# Fitting a Minibinder to the Basic and Hydrophobic Surface of eL31

The target, eL31, is a protein of the large ribosomal subunit, here from the TACK group of archaea. The chosen site poses a mixed chemical problem. Arginine and lysine side chains crowd it and call for acidic partners, yet between them lie valine, proline and aromatic residues that call for close nonpolar packing. A binder must satisfy both demands with side chains that sit only a few positions apart.

Target sequence: MSESEAIPERVYVIPLRKAYYVPRKKRANKAVRIIREFVQRHLHVSEVKIGSRLNEYVWSRNCEKPPRKVKVVVRKLDEETAEVDLASE

Starting binder sequence: HLRMKVEKAVRKLENAGLGIVGSVMMDTYEFAQEAVDESDVYEEDIETVEENKEALAAQVEDESLRQELKNVMNEIAQMLKEKLAAQNQ

In silico complex, binder last:
Amino acid sequence: MSESEAIPERVYVIPLRKAYYVPRKKRANKAVRIIREFVQRHLHVSEVKIGSRLNEYVWSRNCEKPPRKVKVVVRKLDEETAEVDLASE
Amino acid sequence: HLRMKVEKAVRKLENAGLGIVGSVMMDTYEFAQEAVDESDVYEEDIETVEENKEALAAQVEDESLRQELKNVMNEIAQMLKEKLAAQNQ
Repeated sequence: MSESEAIPERVYVIPLRKAYYVPRKKRANKAVRIIREFVQRHLHVSEVKIGSRLNEYVWSRNCEKPPRKVKVVVRKLDEETAEVDLASE
Repeated sequence: HLRMKVEKAVRKLENAGLGIVGSVMMDTYEFAQEAVDESDVYEEDIETVEENKEALAAQVEDESLRQELKNVMNEIAQMLKEKLAAQNQ
């Protein structure tokens, strides 16, 4: 069955204001890139899986007006892969 | 000088095996310093720092190190608060 030791989930808050430095139509894509690069840089992974709740949060608010910050949970799955999703709260 | 306090705390976090926490704290300081330098501080920037403070502190078991992290993060938040007040004059 599942191990008693779960993969640790860590919470971070990522500022996304720099997504507004690009043209309006590209802002949601930039916000996702900021999130991906944050996880890649700090966890030293090459592959980042964006969770469905996070993706919907960034895109469903209007692709031209993504949120200016986001609270996420991050799990390192292996040496080169991490998963990031929207923190519940 | 706040940068030096941040760098010192980052090294302690790294030595304690909390390098990711240290990396994110440094990133948070640089984000805040950039906002101050550009005279572009918003209330939500303060919220970002304060929320990250709590999220990062939750990952630190050592009470002394946790309190030092909180103290440094509070100073970062204070820097933003002082700049925001100045911007509103």

Everything said below about structure and binding was inferred by computation; none of it was observed in an experiment.

In the starting model, the binder met the target mainly through its helices 2 and 3 and the loop between them. On helix 2, Ile20 and Val24 packed around target residues Tyr12 and His42, while Asp27 and Glu34 paired with target Arg41 and Lys18. On helix 3, Asn52, Ala55 and Leu56 lay along target strand residues Val13, Val11 and Tyr12, and Glu51 formed a salt bridge with target Lys69. Each variant below was built on the working design, meaning the best design up to that point.

## Val24Leu, Glu38Phe and Glu51Met

This variant changed two helix 2 residues and one on helix 3. Val24 packed on target Tyr12, Phe38 and His42; Glu38 only grazed target Tyr21; Glu51 held a salt bridge with target Lys69. It seemed that the three substitutions, placed together in the working design, were strongly unfavorable to predicted binding, and the starting design was kept. Leu24 retained its predecessor's contacts, but Phe38 found no stable partner and Met51 merely packed on Val13 and Lys69. The loss of the charge pair at Lys69 may have contributed, although the three effects cannot be separated.

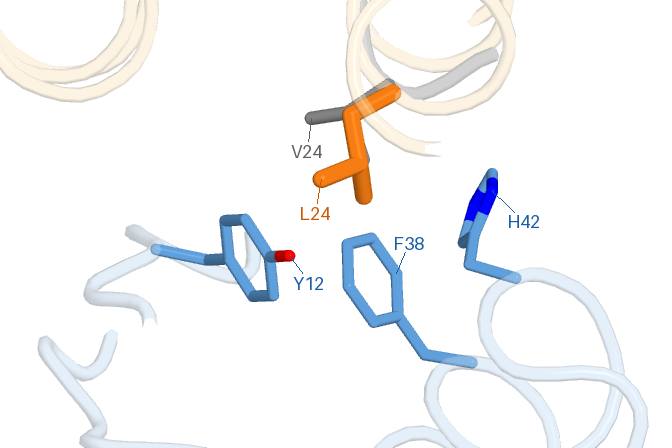
Val24Leu near target residues Tyr12, Phe38 and His42, with the old side chain in gray, the new one in orange and the target's residues in blue. Dashes in these pictures mark polar contacts in a single prediction; a bond that most other predictions lack is treated as absent in the text.

## Ile20Leu

Ile20, on helix 2, packed on target Tyr12, His42 and Leu43. The substitution exchanged it for an isomer of the same size but different branching. For Ile20Leu, the model expected binding to fall sharply, so Ile20 stayed. No reliable placement emerged for the variant, so its contacts cannot explain the result; a poorer fit of the differently branched side chain is one possibility.

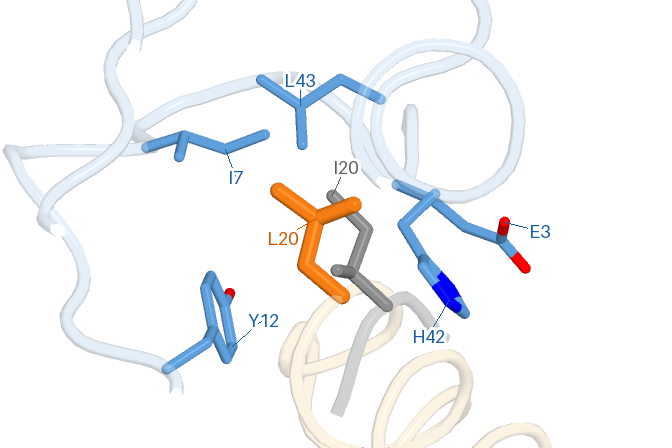
Ile20Leu, with target residues Glu3, Ile7, Tyr12, His42 and Leu43.

## Ser23Leu

Ser23, also on helix 2, made a hydrogen bond to target His42. Leucine is larger and cannot form such a bond through its side chain. As a result of Ser23Leu, predicted affinity toward the target was largely lost, and the working design was unchanged. The model gave no trustworthy interface for the variant, but the loss of a polar partner for His42 is a plausible cause.

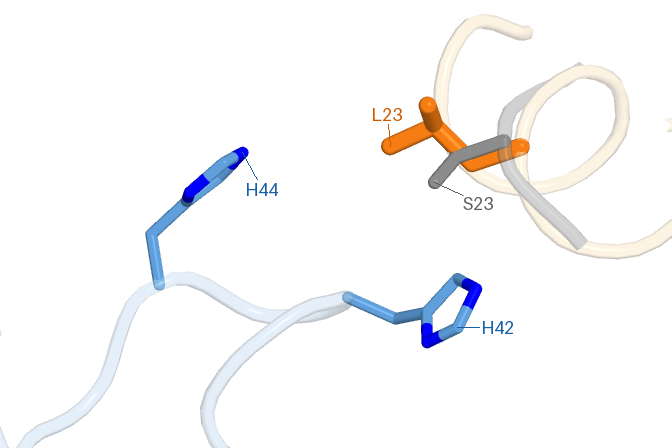
Ser23Leu, with target residues His42 and His44.

## Gln59Ala

Near the far end of the interface on helix 3, Gln59 packed on target Arg10. Alanine cut this side chain back to a single methyl group. The Gln59Ala mutation compromised predicted affinity for the target, though less severely than the variants before it, and Gln59 was retained. Ala59 scarcely reached Arg10, and the hydrogen bond from binder Asp27 to target His42 also disappeared, while binder Glu47 gained packing on Lys69. The shorter side chain probably left Arg10 poorly covered.

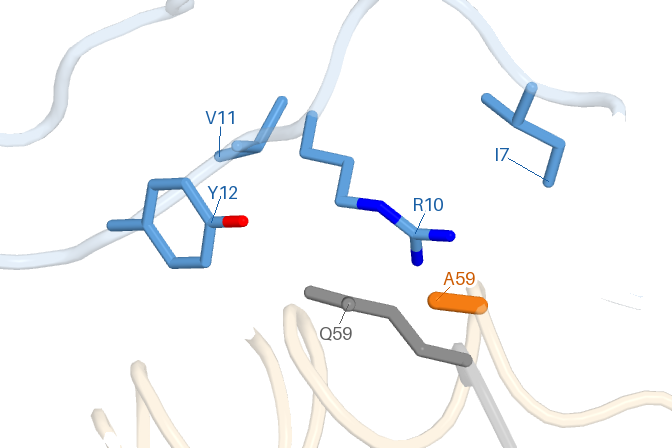
Gln59Ala, with target residues Ile7, Arg10, Val11 and Tyr12.

## Leu18Asp

Leu18 lay in the loop before helix 2 and had no lasting contact with the target. The substitution replaced a hydrophobic side chain with an acidic one. Per the model, Leu18Asp probably enhanced recognition of the target, and it was carried into the working design. Asp18 touched nothing on the target either, and the salt bridge between binder Asp40 and target Arg17 was lost. The contacts therefore do not account for the gain.

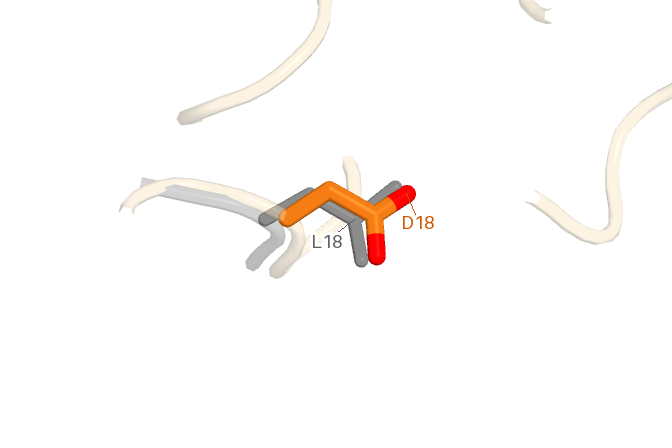
Leu18Asp, in a region where no target residue is close enough to be drawn.

## Ser23Tyr

Position 23 was tested again, this time with a large aromatic residue that still carries a hydroxyl group. Ser23 continued to hydrogen-bond to target His42. In the presence of Ser23Tyr, predicted binding to the target appeared greatly diminished, and serine remained. Tyr23 made only marginal contact with His42 and His44, and binder Ile20 no longer packed on Leu43. Bulk is a likely problem here, since a hydroxyl group alone did not preserve the original hydrogen bond.

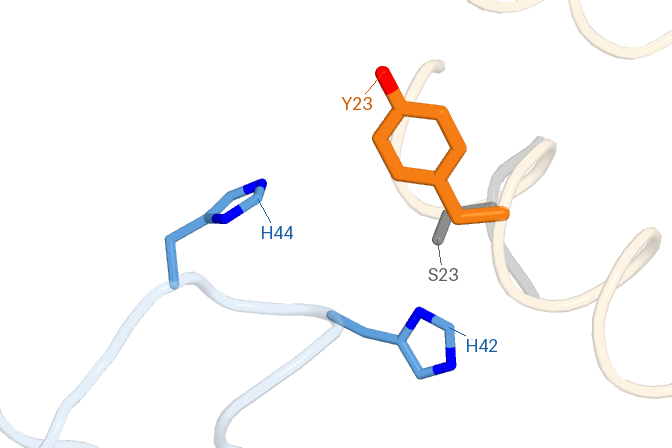
Ser23Tyr, with target residues His42 and His44.

## Ile20Met, Glu34Arg and Asp40Glu

Three positions changed at once. Ile20 packed on target Tyr12, His42 and Leu43; Glu34 formed a salt bridge with target Lys18; and Asp40, in the loop after helix 2, hydrogen-bonded to Arg17 through its backbone. It seemed that this combination was highly unfavorable to predicted binding, and none of it was adopted. Met20 lost the contact with His42, Arg34 placed a positive charge close to Lys18, and Glu40 kept the backbone hydrogen bond. Repulsion at Lys18 is a reasonable suspect, but the variant does not isolate it.

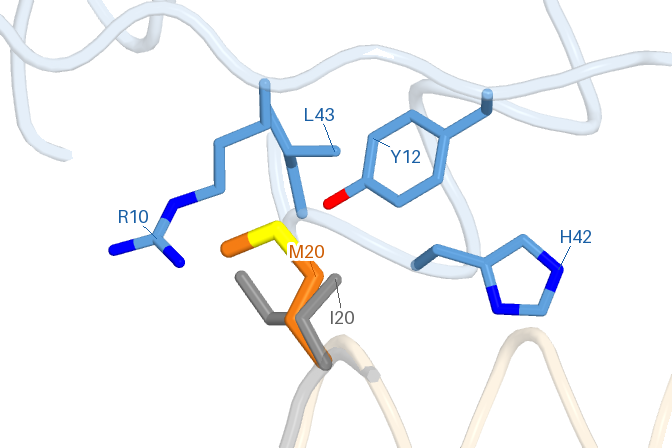
Ile20Met, with target residues Arg10, Tyr12, His42 and Leu43.

## Asp45Thr, Glu47Lys and Gln59Asp

All three substitutions lay on helix 3. Asp45 packed on target Arg17 and formed a salt bridge with it, Glu47 lightly touched Lys69, and Gln59 packed on Arg10 while its side chain hydrogen-bonded to the backbone of Val11. For this trio, the model expected binding to fall steeply, and the working design stood. The variant had no dependable predicted pose. Two of its changes removed or reversed negative charge beside basic target residues, which may have weakened attraction, but their separate shares are unknown.

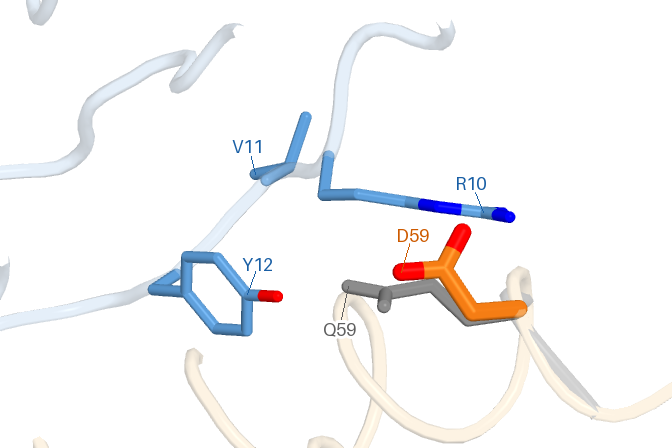
Gln59Asp, with the variant laid onto the earlier design's pose, and target residues Arg10, Val11 and Tyr12.

## Asp27Tyr, Asn52Tyr and Gln59Met

Asp27, on helix 2, formed a salt bridge with target Arg41 and both hydrogen-bonded to and packed on His42. On helix 3, Asn52 packed on Val13 and used its side chain to hydrogen-bond to that residue's backbone; Gln59 had the contacts just described. As a result of the three substitutions, much predicted affinity was lost, and all were rejected. Again the model could not settle on an interface. The new side chains lacked the acid and amides that had served these polar contacts, a probable though undivided cost.

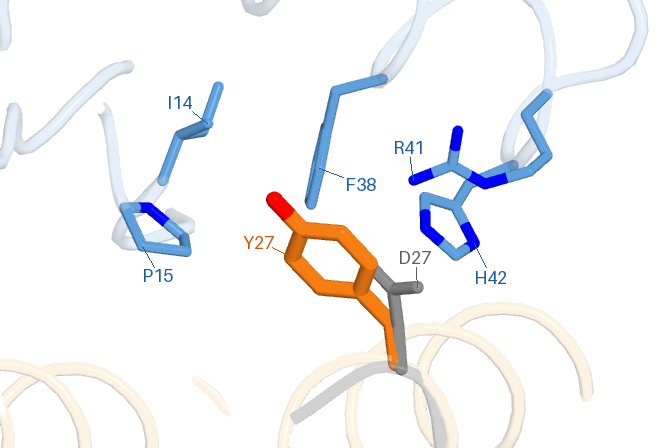
Asp27Tyr, with the variant laid onto the earlier design's pose, and target residues Ile14, Pro15, Phe38, Arg41 and His42.

## Tyr42Gly

Tyr42, in the loop between helices 2 and 3, packed on target Arg17. Glycine removed the side chain altogether. The Tyr42Gly mutation spared predicted affinity for the target, leaving it about level, and Tyr42 was kept. Gly42 made no lasting contact, but binder Asp40 regained its salt bridge with Arg17. That exchange may have offset the lost aromatic packing.

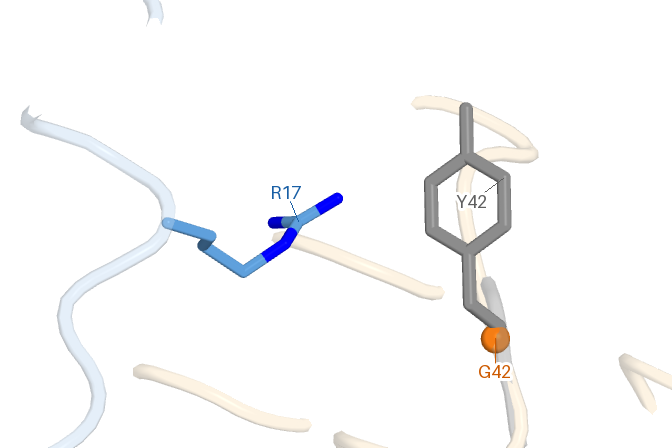
Tyr42Gly, with target residue Arg17.

## Glu44Trp, Leu56Trp and Gln59Phe

This variant put three aromatic residues on helix 3. Glu44 packed on target Arg68, Leu56 on Tyr12, and Gln59 on Arg10, with its side chain hydrogen-bonded to the backbone of Val11. Per the model, the combination probably impaired recognition of the target severely, so the working design was left alone. Trp44 reached both Arg68 and Lys69, Trp56 still met Tyr12, and Phe59 still met Arg10 but without the hydrogen bond. The binder also shifted on the target, perhaps because the added bulk was hard to accommodate.

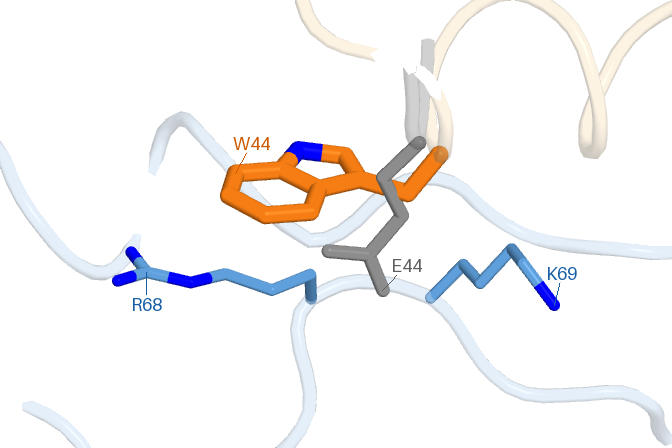
Glu44Trp, with target residues Arg68 and Lys69.

## Glu34Lys, Glu44Phe and Asp45Glu

Here two acidic residues were lost and a third was lengthened. Glu34 formed a salt bridge with target Lys18, Glu44 packed on Arg68, and Asp45 packed on and paired with Arg17. In the presence of all three substitutions, predicted binding appeared much diminished, and the previous residues were retained. Lys34 had no stable contact, Phe44 packed on Pro15, Arg68 and Lys69, and Glu45 kept the salt bridge with Arg17. The loss of negative charge facing a basic surface may explain part of the decline.

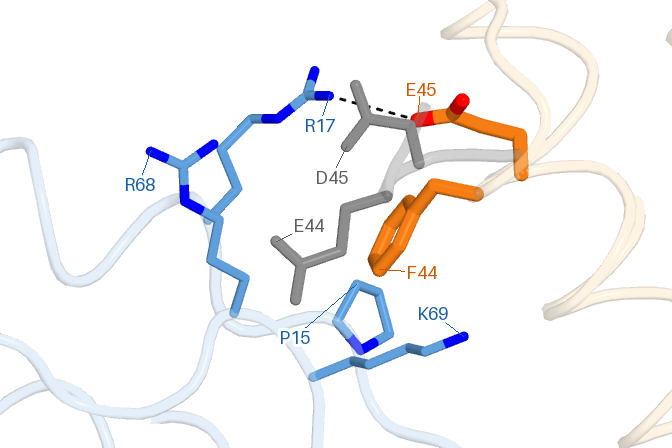
Glu44Phe and Asp45Glu, with target residues Pro15, Arg17, Arg68 and Lys69.

## Phe31Met

Phe31, toward the end of helix 2, packed on target Pro15 and Arg17. Methionine is also hydrophobic, but flexible rather than aromatic. It seemed that Phe31Met, placed in the working design, was favorable to predicted binding, and it was carried forward. Met31 kept both contacts, while binder Asp40 recovered its salt bridge with Arg17 and Tyr42 packed on Arg68. The more flexible side chain may have let these neighbors settle better.

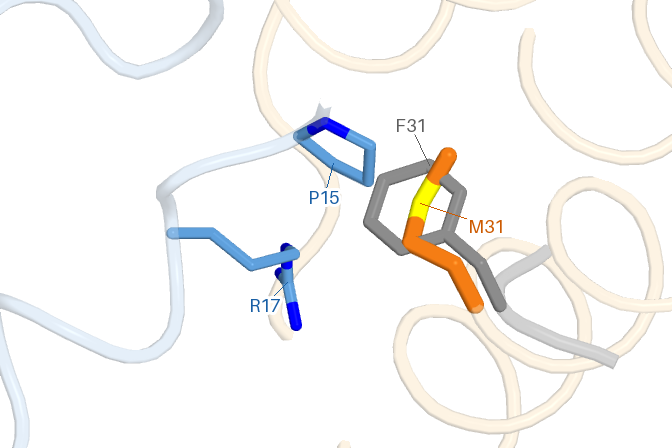
Phe31Met, with target residues Pro15 and Arg17.

## Glu44Met

Glu44 was now changed alone. It packed on target Arg68, near the start of helix 3. For Glu44Met, the model expected binding to fall, by a moderate margin, and glutamate stayed. Met44 packed on both Arg68 and Lys69, yet binder Glu47 lost its packing and salt bridge with Lys69, and Tyr42 lost its contact with Arg68. Extra nonpolar contact probably did not repay the lost charge complementarity.

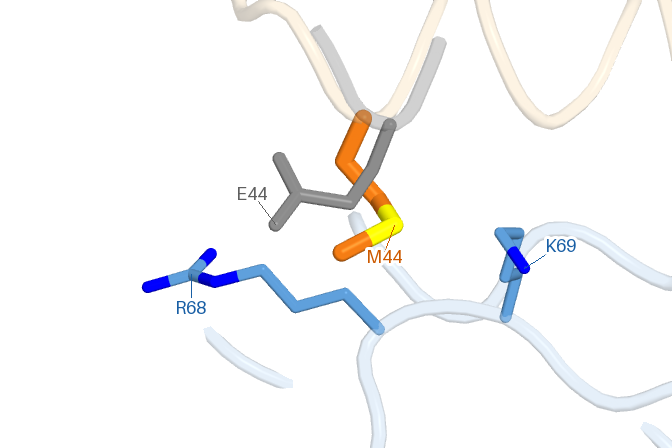
Glu44Met, with target residues Arg68 and Lys69.

## Tyr42Arg, Thr48Val and Lys53Arg

Tyr42 packed on target Arg68, and Thr48, on helix 3, packed on Val13 and Pro15. Lys53, on the same helix, had no lasting target contact. As a result of the three substitutions together, predicted affinity toward the target was gained, and all entered the working design. Arg42 still packed on Arg68 despite their like charges, Val48 added contact with Lys69, and Arg53 remained without a partner. Valine's less polar side chain may suit Val13 and Pro15 better, but the gain cannot be assigned to it alone.

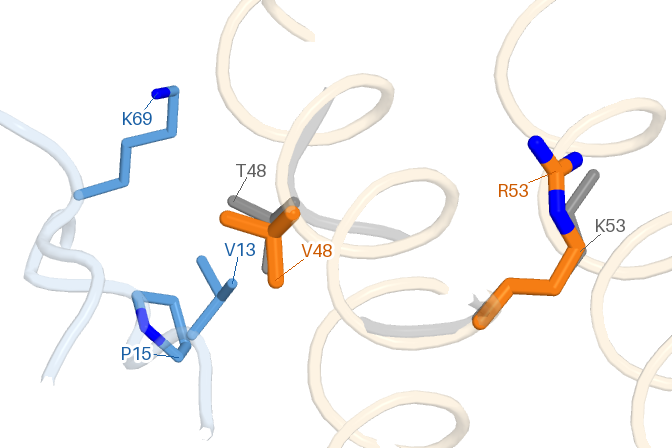
Thr48Val and Lys53Arg, with target residues Val13, Pro15 and Lys69.

## Asn74Glu

Asn74 lay on helix 4, away from the target. The substitution added a negative charge there. The Asn74Glu mutation spared predicted affinity, with no meaningful change, and Asn74 was kept. Glu74 also made no target contact, which fits the neutral result.

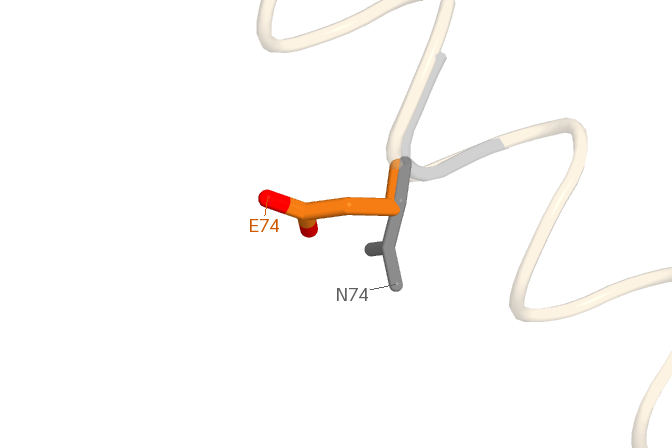
Asn74Glu, in a region where no target residue is close enough to be drawn.

## Val48Ile, Ala55Arg and Leu56Ala

These substitutions fell on the helix 3 face that met the target strands. Val48 packed on Val13, Pro15 and Lys69, Ala55 on Val11, and Leu56 on Tyr12. Per the model, the trio probably impaired recognition of the target badly, and the working design was preserved. No convincing pose was found. A large, charged arginine in place of the small Ala55 may have disrupted the nonpolar packing, but the other changes could have contributed.

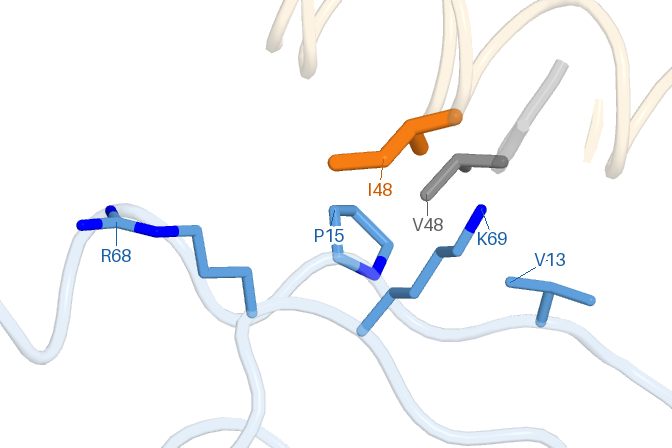
Val48Ile, with target residues Val13, Pro15, Arg68 and Lys69.

## Asp18Leu, Val48Thr and Asn52Gln

Two substitutions restored starting residues, and the third lengthened an amide side chain. Asp18 had no target contact, Val48 packed on Val13, Pro15 and Lys69, and Asn52 packed on Val13 and hydrogen-bonded to its backbone. In the presence of all three, predicted binding appeared essentially unaffected, and the working design was not replaced. Leu18 remained without a contact, Thr48 lost only the packing on Lys69, and Gln52 kept both of Asn52's contacts. The shared amide chemistry probably explains that last result, but opposing effects among the three could be hidden.

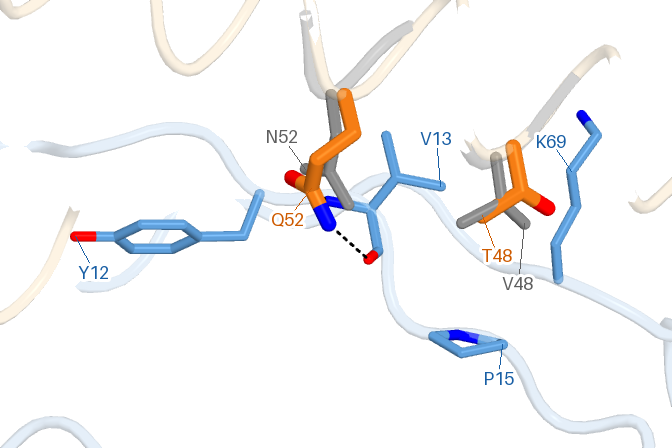
Val48Thr and Asn52Gln, with target residues Tyr12, Val13, Pro15 and Lys69.

## The Final Design

The best design overall was the working design that had entered this last comparison. It differed from the start by Leu18Asp, Phe31Met, Tyr42Arg, Thr48Val and Lys53Arg, and its predicted binding was far better.

Final binder sequence: HLRMKVEKAVRKLENAGDGIVGSVMMDTYEMAQEAVDESDVREEDIEVVEENREALAAQVEDESLRQELKNVMNEIAQMLKEKLAAQNQ

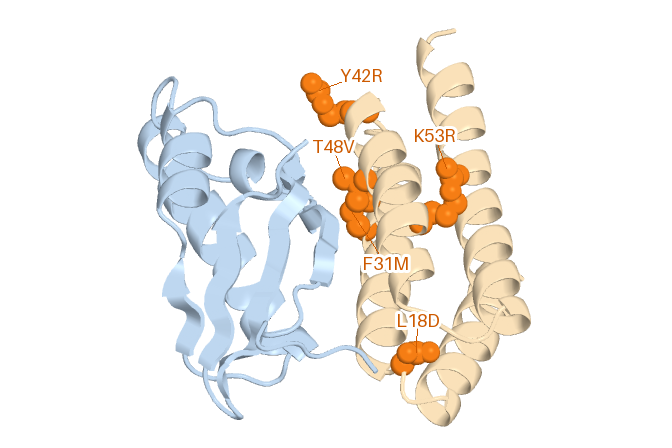
The whole final complex, with the target in pale blue, the binder in pale orange and the side chains that differ from the start as orange spheres.

## What This Target Wants from a Binder

The predictions favored a binder that packs snugly between the basic residues and places acids opposite them. On helix 2, position 20 favored isoleucine: leucine alone was predicted to be much worse, and methionine fared poorly in a combination. Position 23 called for a small, polar serine beside target His42, since both leucine and tyrosine failed there individually. Position 31 favored flexible, hydrophobic methionine over phenylalanine against Pro15 and Arg17.

Acidic side chains suited the basic surroundings. Glu44 was predicted to be better than methionine in a direct test. Asp27, Glu34, Asp45, Glu47 and Glu51 also faced basic target residues, and replacing them accompanied large predicted losses, though always in combinations. Positive charge at position 34, near Lys18, is therefore best avoided, with that same reservation.

On helix 3, Gln59 was worth keeping: alanine alone was predicted to be worse, and aspartate, methionine and phenylalanine all appeared in failed combinations. An amide at position 52 suited the backbone of Val13, with asparagine and glutamine making the same contacts. Small Ala55 and hydrophobic Leu56 matched Val11 and Tyr12, although neither was tested alone. Valine or threonine could serve at position 48, and any advantage of valine remains unproven.

Position 42 was more permissive, tolerating glycine and accepting arginine within an improved combination. Away from the contacts, Asp18 was predicted to help by itself, but a later reversal made alongside other changes showed no clear cost, so its value is less certain. Overall, the predictions favored preserving the close-packed and acidic positions, and warned against trading charge for hydrophobic bulk on this basic surface.